# Fitting a helical minibinder to a YokE-like PH domain

A binder for this site must cover greasy side chains while accommodating the polar groups around them. The target, a YokE-like PH domain-containing protein from Treponema, presents F8, F25, W48 and L134 alongside R5, R44, E46 and H114. A 67-residue minibinder meets this surface mainly through helices 1 and 3. All structures and binding outcomes here come from computation, not experiment.

Target sequence: MNEERKQFFIELEKKIGDAVEELEFVCINADKKTYAALSLVSSRSELWGLLVFCAHGLYFYVSPSENFMAQMFREMTHGKKPSEQLIDFGRIEAFETELPPKKWYNIFFTDVKHRVDASFALEKNRYYFTMTTLAPAAGVQERIQKKLRGISAST

Starting binder: QYKKLTEDEVESVISALFRAVLELLNNGTKDPEAAEKAVERTLKERNVNVSYFRSYIFIILIVVEEN

Predicted starting complex, target first:
């Protein structure tokens, strides 16, 4: 498993072009115009992908690579190819994240503890979307903020 | 005997795997074995071949180990 893990990261770094530090599994929820503004394509409001913390960027990567994930997906879906998509959130103008407001009743709602609210600017408009994170959102949102500050300091 | 899944069926399975492990992490469980068992149970309940989702299982376990 350690060797398979090493190969996975090698292939992912090759596809992204940046050294991978951490992964998170997220589901973006957005409307069609927001996906277009992100330069992402989704036929649904939900879009599953990897949030990849890299040395020089913060990426959202959709669909498995041409390795084992792409082969498995094609076999399961009558040969329909998944569209590989990659964007760098670090290059998006005024990209902001926040946690949902902390209310006492929110401790009873699992989805709220795993939601990050996001927004960004494009051509005088502000667009909004959410991310549902596999790990608890507080830690993920903190890592996003730290990465974005680090990217901004380097450029 | 494995049926081919539609795109919507694949998305539904991924969502179910995601939520099963999300519940574990939300409760403070960071044990990869518990996550693997939850994933296997979810796939068996949906009557899908575990090997077809191995990549997603692998990604999920990486996230569990990181947190």
């Amino acid at each position: 498993m350690n060797e398979e893990r090493k190969q996975f990261f090698i292939e992912l770094e090759k596809k992204i072009g940046d050294a991978v530090e951490e992964l998170e599994f997220v589901c973006i929820n957005a409307d069609k115009k927001t996906y277009a503004a992100l330069s992402l394509v989704s036929s649904r409001s939900e879009l599953w992908g990897l949030l990849v913390f890299c040395a020089h960027g913060l990426y959202f990567y959709v669909s498995p690579s041409e390795n084992f994930m792409a082969q498995m997906f094609r076999e399961m879906t009558h040969g329909k190819k998944p569209s590989e998509q990659l964007i760098d959130f670090g290059r998006i103008e005024a990209f902001e994240t926040e946690l949902p407001p902390k209310k006492w009743y929110n401790i009873f709602f699992t989805d709220v503890k795993h939601r990050v609210d996001a927004s960004f600017a494009l051509e005088k408009n502000r667009y909004y979307f959410t991310m549902t994170t596999l790990a608890p959102a507080a830690g993920v949102q903190e890592r996003i903020q730290k990465k974005l500050r680090g990217i901004s300091a380097s450029t | 005997q494995y049926k081919k899944l539609t795109e919507d069926e694949v998305e539904s399975v991924i969502s179910a795997l995601f939520r099963a492990v999300l519940e574990l992490l939300n409760n403070g469980t960071k044990d990869p074995e518990a996550a693997e068992k939850a994933v296997e149970r979810t796939l068996k309940e949906r009557n899908v071949n575990v090997s077809y989702f191995r990549s997603y299982i692998f990604i999920i376990l990486i996230v569990v180990e990181e947190n």

Each trial mutates the incumbent, the best design so far.

## Helix 1 beside the target's H114

Trial 1. If L22Q is introduced in helix 1, the predicted verdict for binding is a large improvement. Leucine packs against the target's H114. Glutamine keeps that contact, reaches L134 and hydrogen-bonds to the backbone of T133, while the binder's N26 gains a hydrogen bond to H114. The amide probably helps by satisfying a backbone group that leucine cannot. L22Q is carried forward.

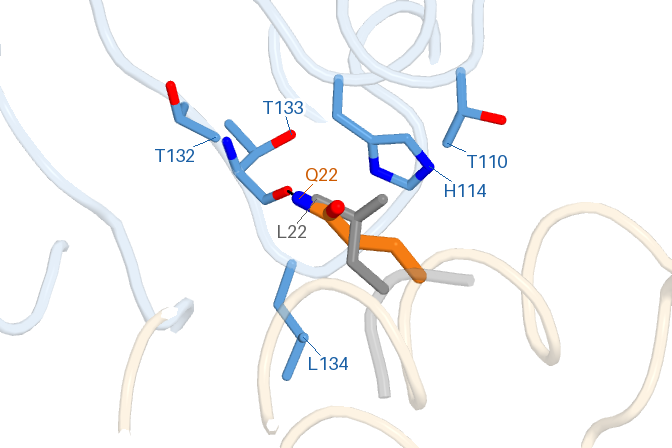
L22Q near target H114, T133 and L134, with the old side chain gray, the new one orange and target residues blue. Throughout, dashed lines are the polar contacts of just the one model drawn; the discussion ignores those that don't recur across predictions.

## Along helix 3

Trial 2. Against the target, the I62V variant is predicted to perform on par with the incumbent. Isoleucine touches the target's F8, F9 and L23; valine trades F8 for R5. A smaller branched hydrophobe appears adequate, but I62 stays.

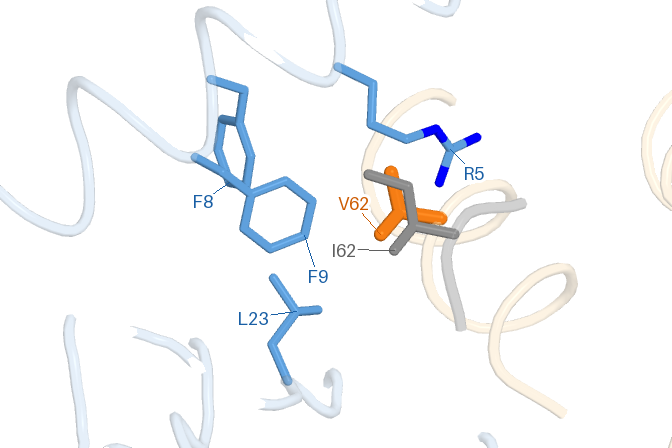
I62V with target R5, F8, F9 and L23.

Trial 3. What Y56F produces is tighter predicted binding. Tyrosine lies against the target's F25, F68 and M69, while phenylalanine exchanges M69 for W48. The hydroxyl has no evident hydrogen-bond partner on the target, so removing it plausibly lets the ring settle among these aromatics. Y56F joins the incumbent.

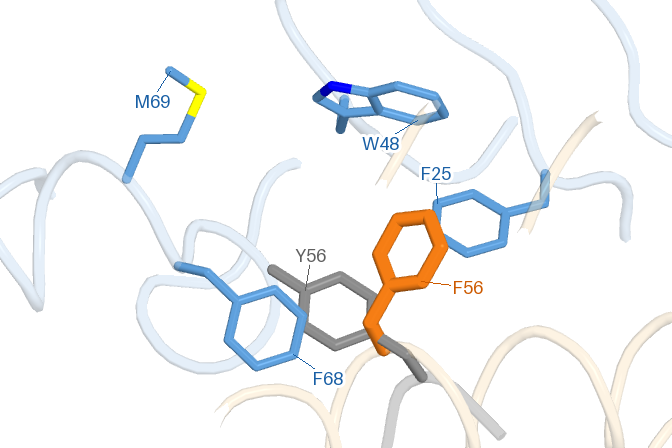
Y56F with target F25, W48, F68 and M69.

Trial 4. With I60W, the modelled verdict is severe impairment. Tryptophan keeps isoleucine's contact with the target's F25 and adds L134. However, the binder's F56 loses the target's W48, and its I59 loses F25. The bulky indole may push its neighbors out of position, so an added contact need not be a gain. I60 is retained.

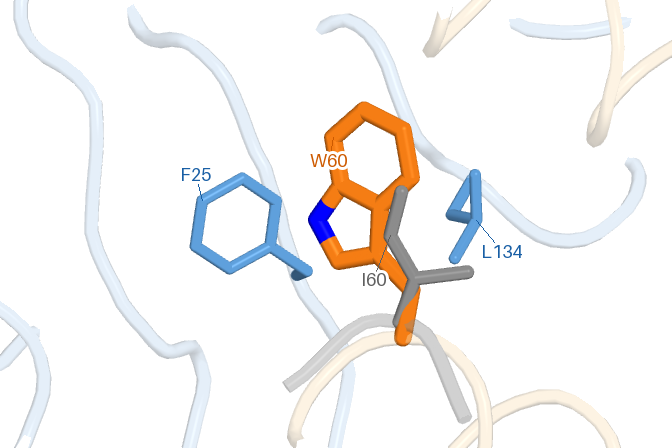
I60W with target F25 and L134.

Trial 5. The E66S variant matches the incumbent in predicted binding. Glutamate, near the end of helix 3, forms a salt bridge with the target's R5 and rests on F9; serine only grazes them. That ion pair seems dispensable, though E66 remains.

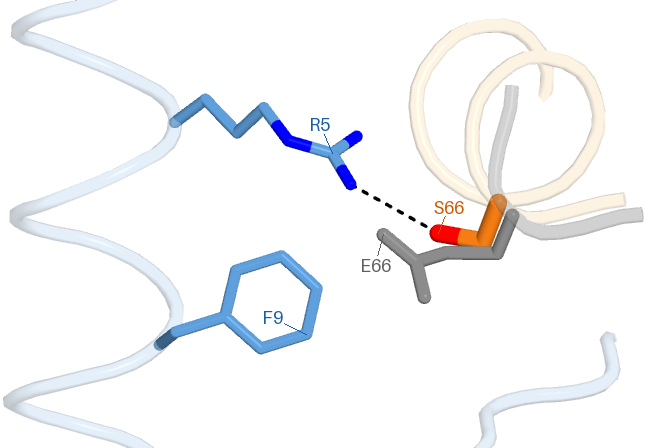
E66S with target R5 and F9.

Trial 6. What S55H yields is unaltered computed binding. Serine contacts the target's F68, and the larger histidine also reaches S65. There is apparently room for a ring, but no clear reward for it, and the mutation is set aside.

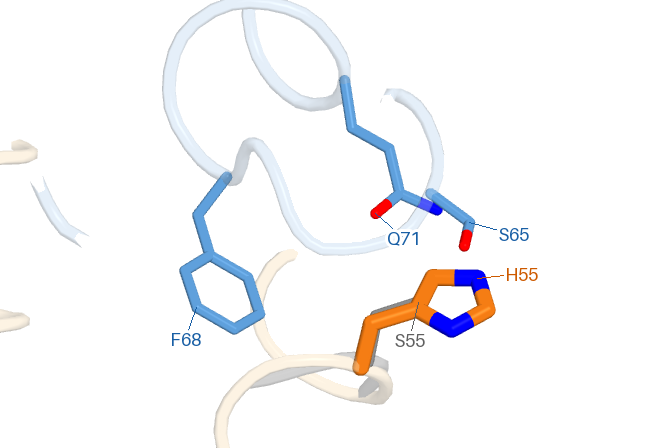
S55H with target S65, F68 and Q71.

## Helix 1 and the loop before it

Trial 7. If L25V is introduced in helix 1, the expected result is impaired binding. Leucine covers the target's L134 and A135, whereas valine touches only P136. Valine is shorter and less comfortable in a helix, and either property could contribute. L25 stays.

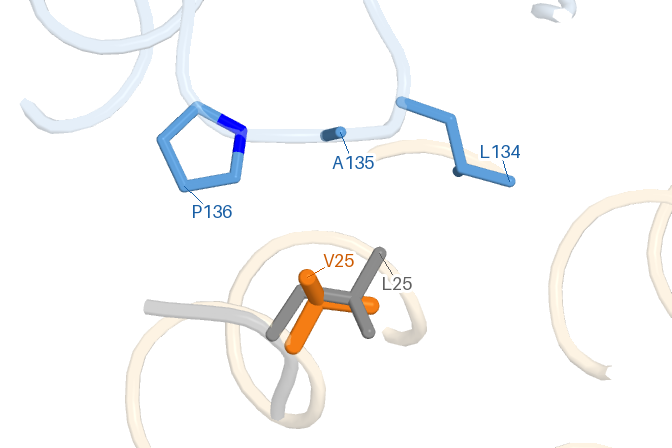
L25V with target L134, A135 and P136.

Trial 8. Against the target, E11Q is predicted to do about as well as the incumbent. Both side chains pack against the target's R44, E46 and W48 and hydrogen-bond to W48. Glutamine removes a negative charge close to E46, but with positive R44 also nearby, the electrostatic effects may cancel. E11 is kept.

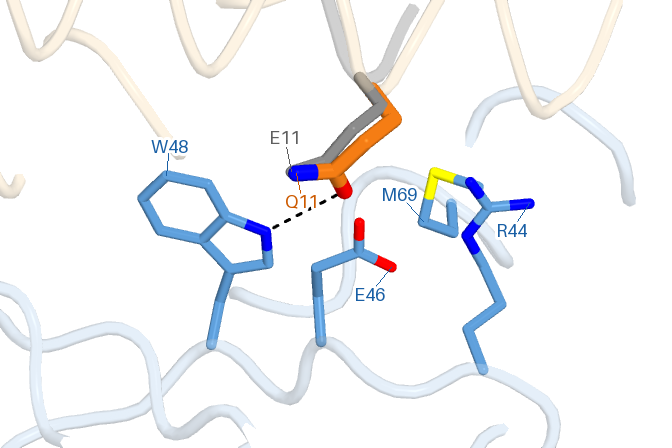
E11Q with target R44, E46, W48 and M69.

Trial 9. What K4Y produces in the N-terminal loop is essentially unchanged predicted binding. Lysine and tyrosine both lean on the target's M76, suggesting that an aliphatic stem serves as well as a ring. K4 remains.

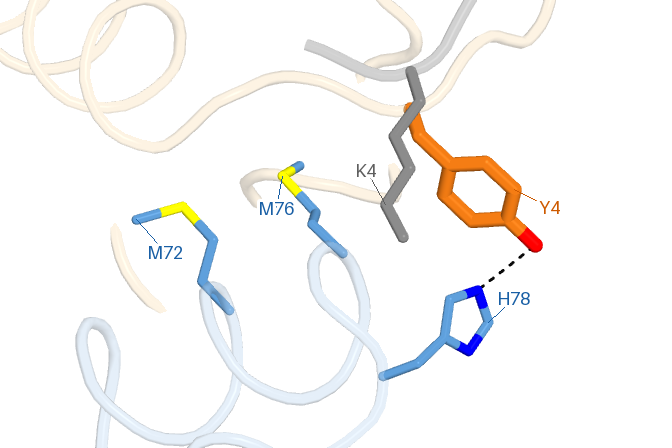
K4Y with target M72, M76 and H78.

## The patch around the target's F25 and the tip of helix 3

Trial 10. If F18H, I60V and E66W are introduced together, the computed verdict is impairment. In helix 1, histidine preserves phenylalanine's contacts with the target's F25, W48, T132, T133 and L134, adding a hydrogen bond to the F25 backbone. In helix 3, valine still touches F25, while tryptophan gives up the R5 salt bridge and lies on the target's F9, E21 and E22. Burying a polar ring or shrinking a hydrophobe could be costly, but the mutations cannot be judged separately. None is kept.

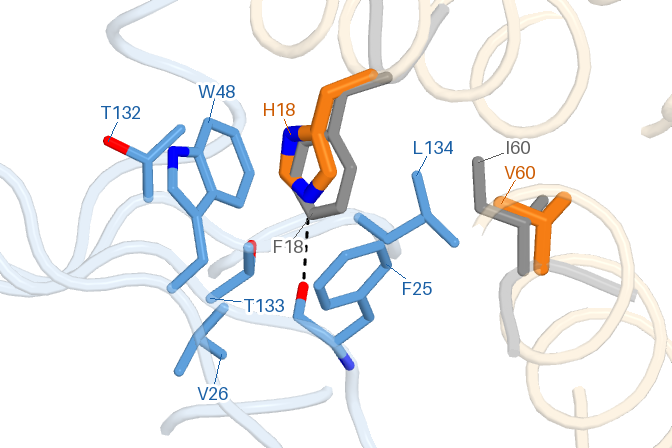
F18H and I60V with target F25, W48, T132, T133 and L134.

Trial 11. The E66M variant performs level with the incumbent in the prediction. Methionine loses the salt bridge to the target's R5, keeps F9, and adds E22 and L23. Since serine is also tolerated, this position probably contributes little. E66 stays.

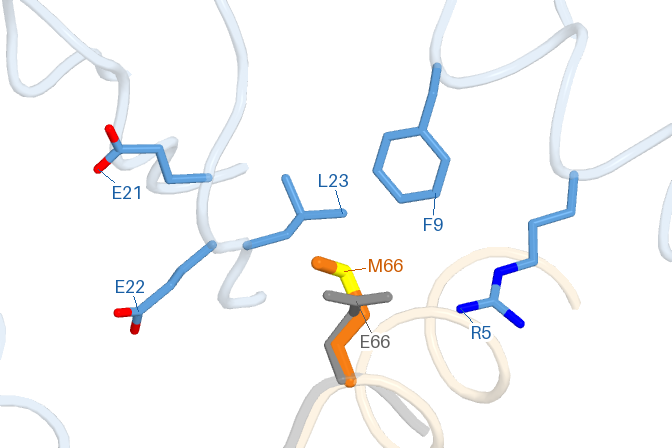
E66M with target R5, F9, E22 and L23.

Trial 12. What F18R produces is much weaker predicted binding. Arginine retains the target's W48, T132 and L134 but loses F25 and T133, and the binder's E11 loses its hydrogen bond to W48. The likely problem is a charge, with no salt bridge to offset it, in a patch suited to a nonpolar ring. F18 is retained.

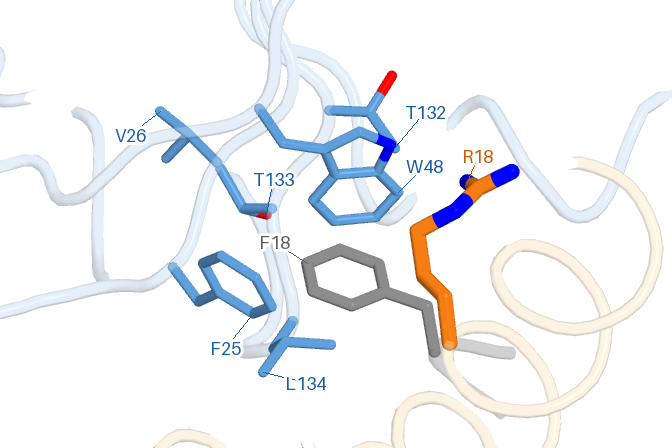
F18R with target F25, W48, T132, T133 and L134.

## The edges of the helical face

Trial 13. If S55H, I59L and N67Q are combined, the predicted verdict is improvement. At binder position 55 in helix 3, contact moves from the target's F68 to the target's N67, while the binder's Y52 picks up F68. Leucine at 59 keeps isoleucine's contacts with the target's F8 and F25. The binder's terminal residue 67 only brushes the target, before and after.

S55H alone makes no clear difference in trial 6, so the gain presumably involves the other mutations or the combination. The contacts do not settle the cause. All three are carried forward.

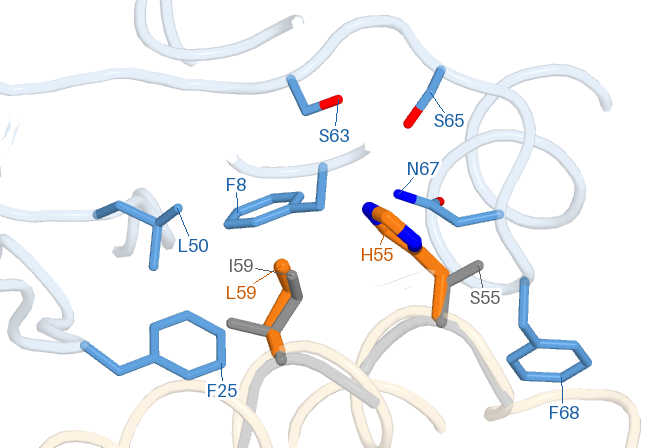
I59L and S55H with target F8, F25, N67 and F68.

Trial 14. Against the target, the R54E variant is expected to perform on par with the incumbent. Arginine in helix 3 skims the target's E4, and glutamate makes no lasting contact. Charge reversal probably matters little this far out, and R54 stays.

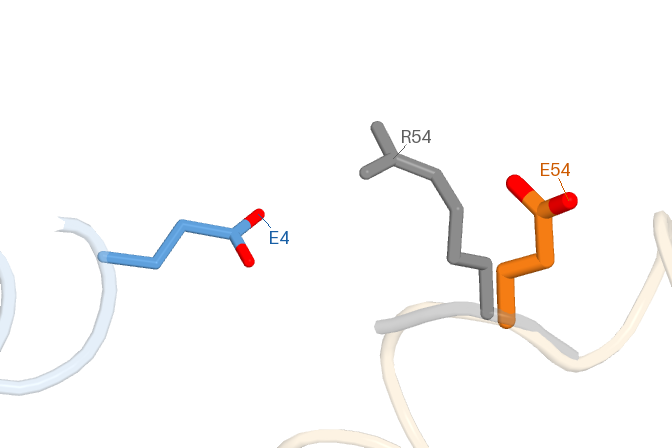
R54E with target E4.

Trial 15. What E65D gives is unaltered modelled binding. Glutamate, late in helix 3, both packs against the target's R5 and pairs with its charge. The shorter aspartate preserves only the salt bridge, which suggests that the packing is minor. E65 remains.

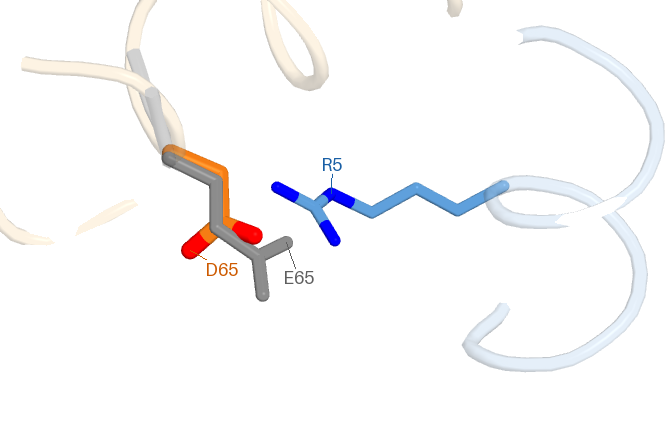
E65D with target R5.

Trial 16. If I62V is tried on the updated incumbent, the predicted verdict is again no change. Isoleucine now packs against the target's R5, F8 and F9. Valine keeps both rings and meets R5 through a backbone hydrogen bond. The extra carbon again seems unimportant, and I62 stays.

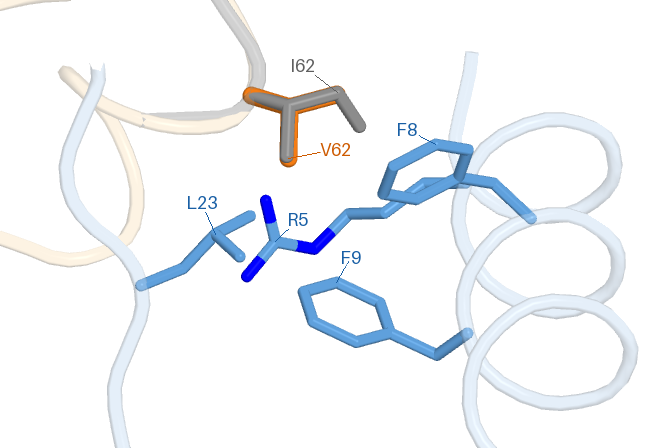
I62V with target R5, F8, F9 and L23.

Trial 17. The variant combining V21L, Q22S and E65I is predicted to perform worse than the incumbent. In helix 1, leucine at 21 barely reaches the target's L134, on which valine packs. Serine at 22 still touches H114 and L134 but loses the hydrogen bond to the T133 backbone. In helix 3, isoleucine at 65 abandons R5. The lost hydrogen bond fits the lesson of trial 1, although any of these changes could contribute. None is adopted.

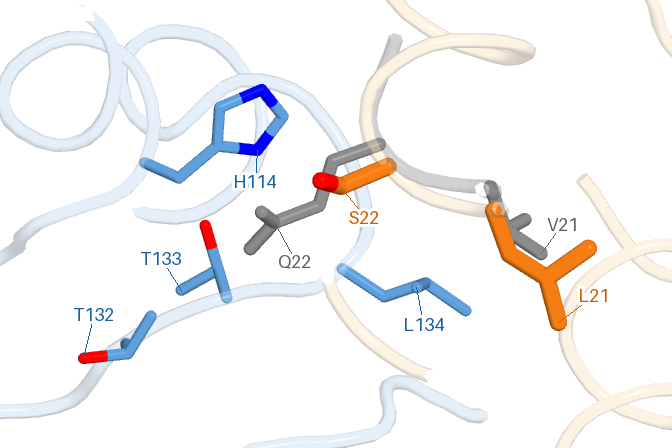
Q22S and V21L with target H114, T132, T133 and L134.

## The whole interface

The best design comes from trial 13 and carries L22Q, S55H, Y56F, I59L and N67Q. Its predicted binding is far better than that of the starting binder, and its interface is modelled with confidence.

Final binder: QYKKLTEDEVESVISALFRAVQELLNNGTKDPEAAEKAVERTLKERNVNVSYFRHFIFLILIVVEEQ

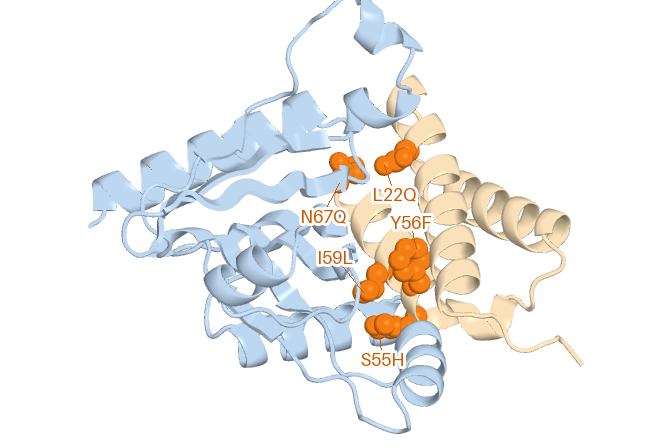
The final complex, with the target pale blue, the binder pale orange and side chains that differ from the start as orange spheres.

The predictions favor a hydrophobic center with a well-placed polar group at its border. Binder positions 18 and 56 suit phenylalanine against the target's F25 and W48. Position 22 favors glutamine, which reaches the target's T133 backbone, and position 25 favors leucine over valine for covering L134 and A135. Medium-sized aliphatic residues suit binder positions 59, 60 and 62, facing the target's F8, F9 and F25.

Binder positions 4, 54 and 66 tolerate the very different side chains tried singly, while 11 accepts an amide and 65 a shorter acid. The predictions argue against arginine at 18, tryptophan at 60 and valine at 25, and they warn against combinations that strip the hydrogen bond at 22 together with the salt bridge at 65.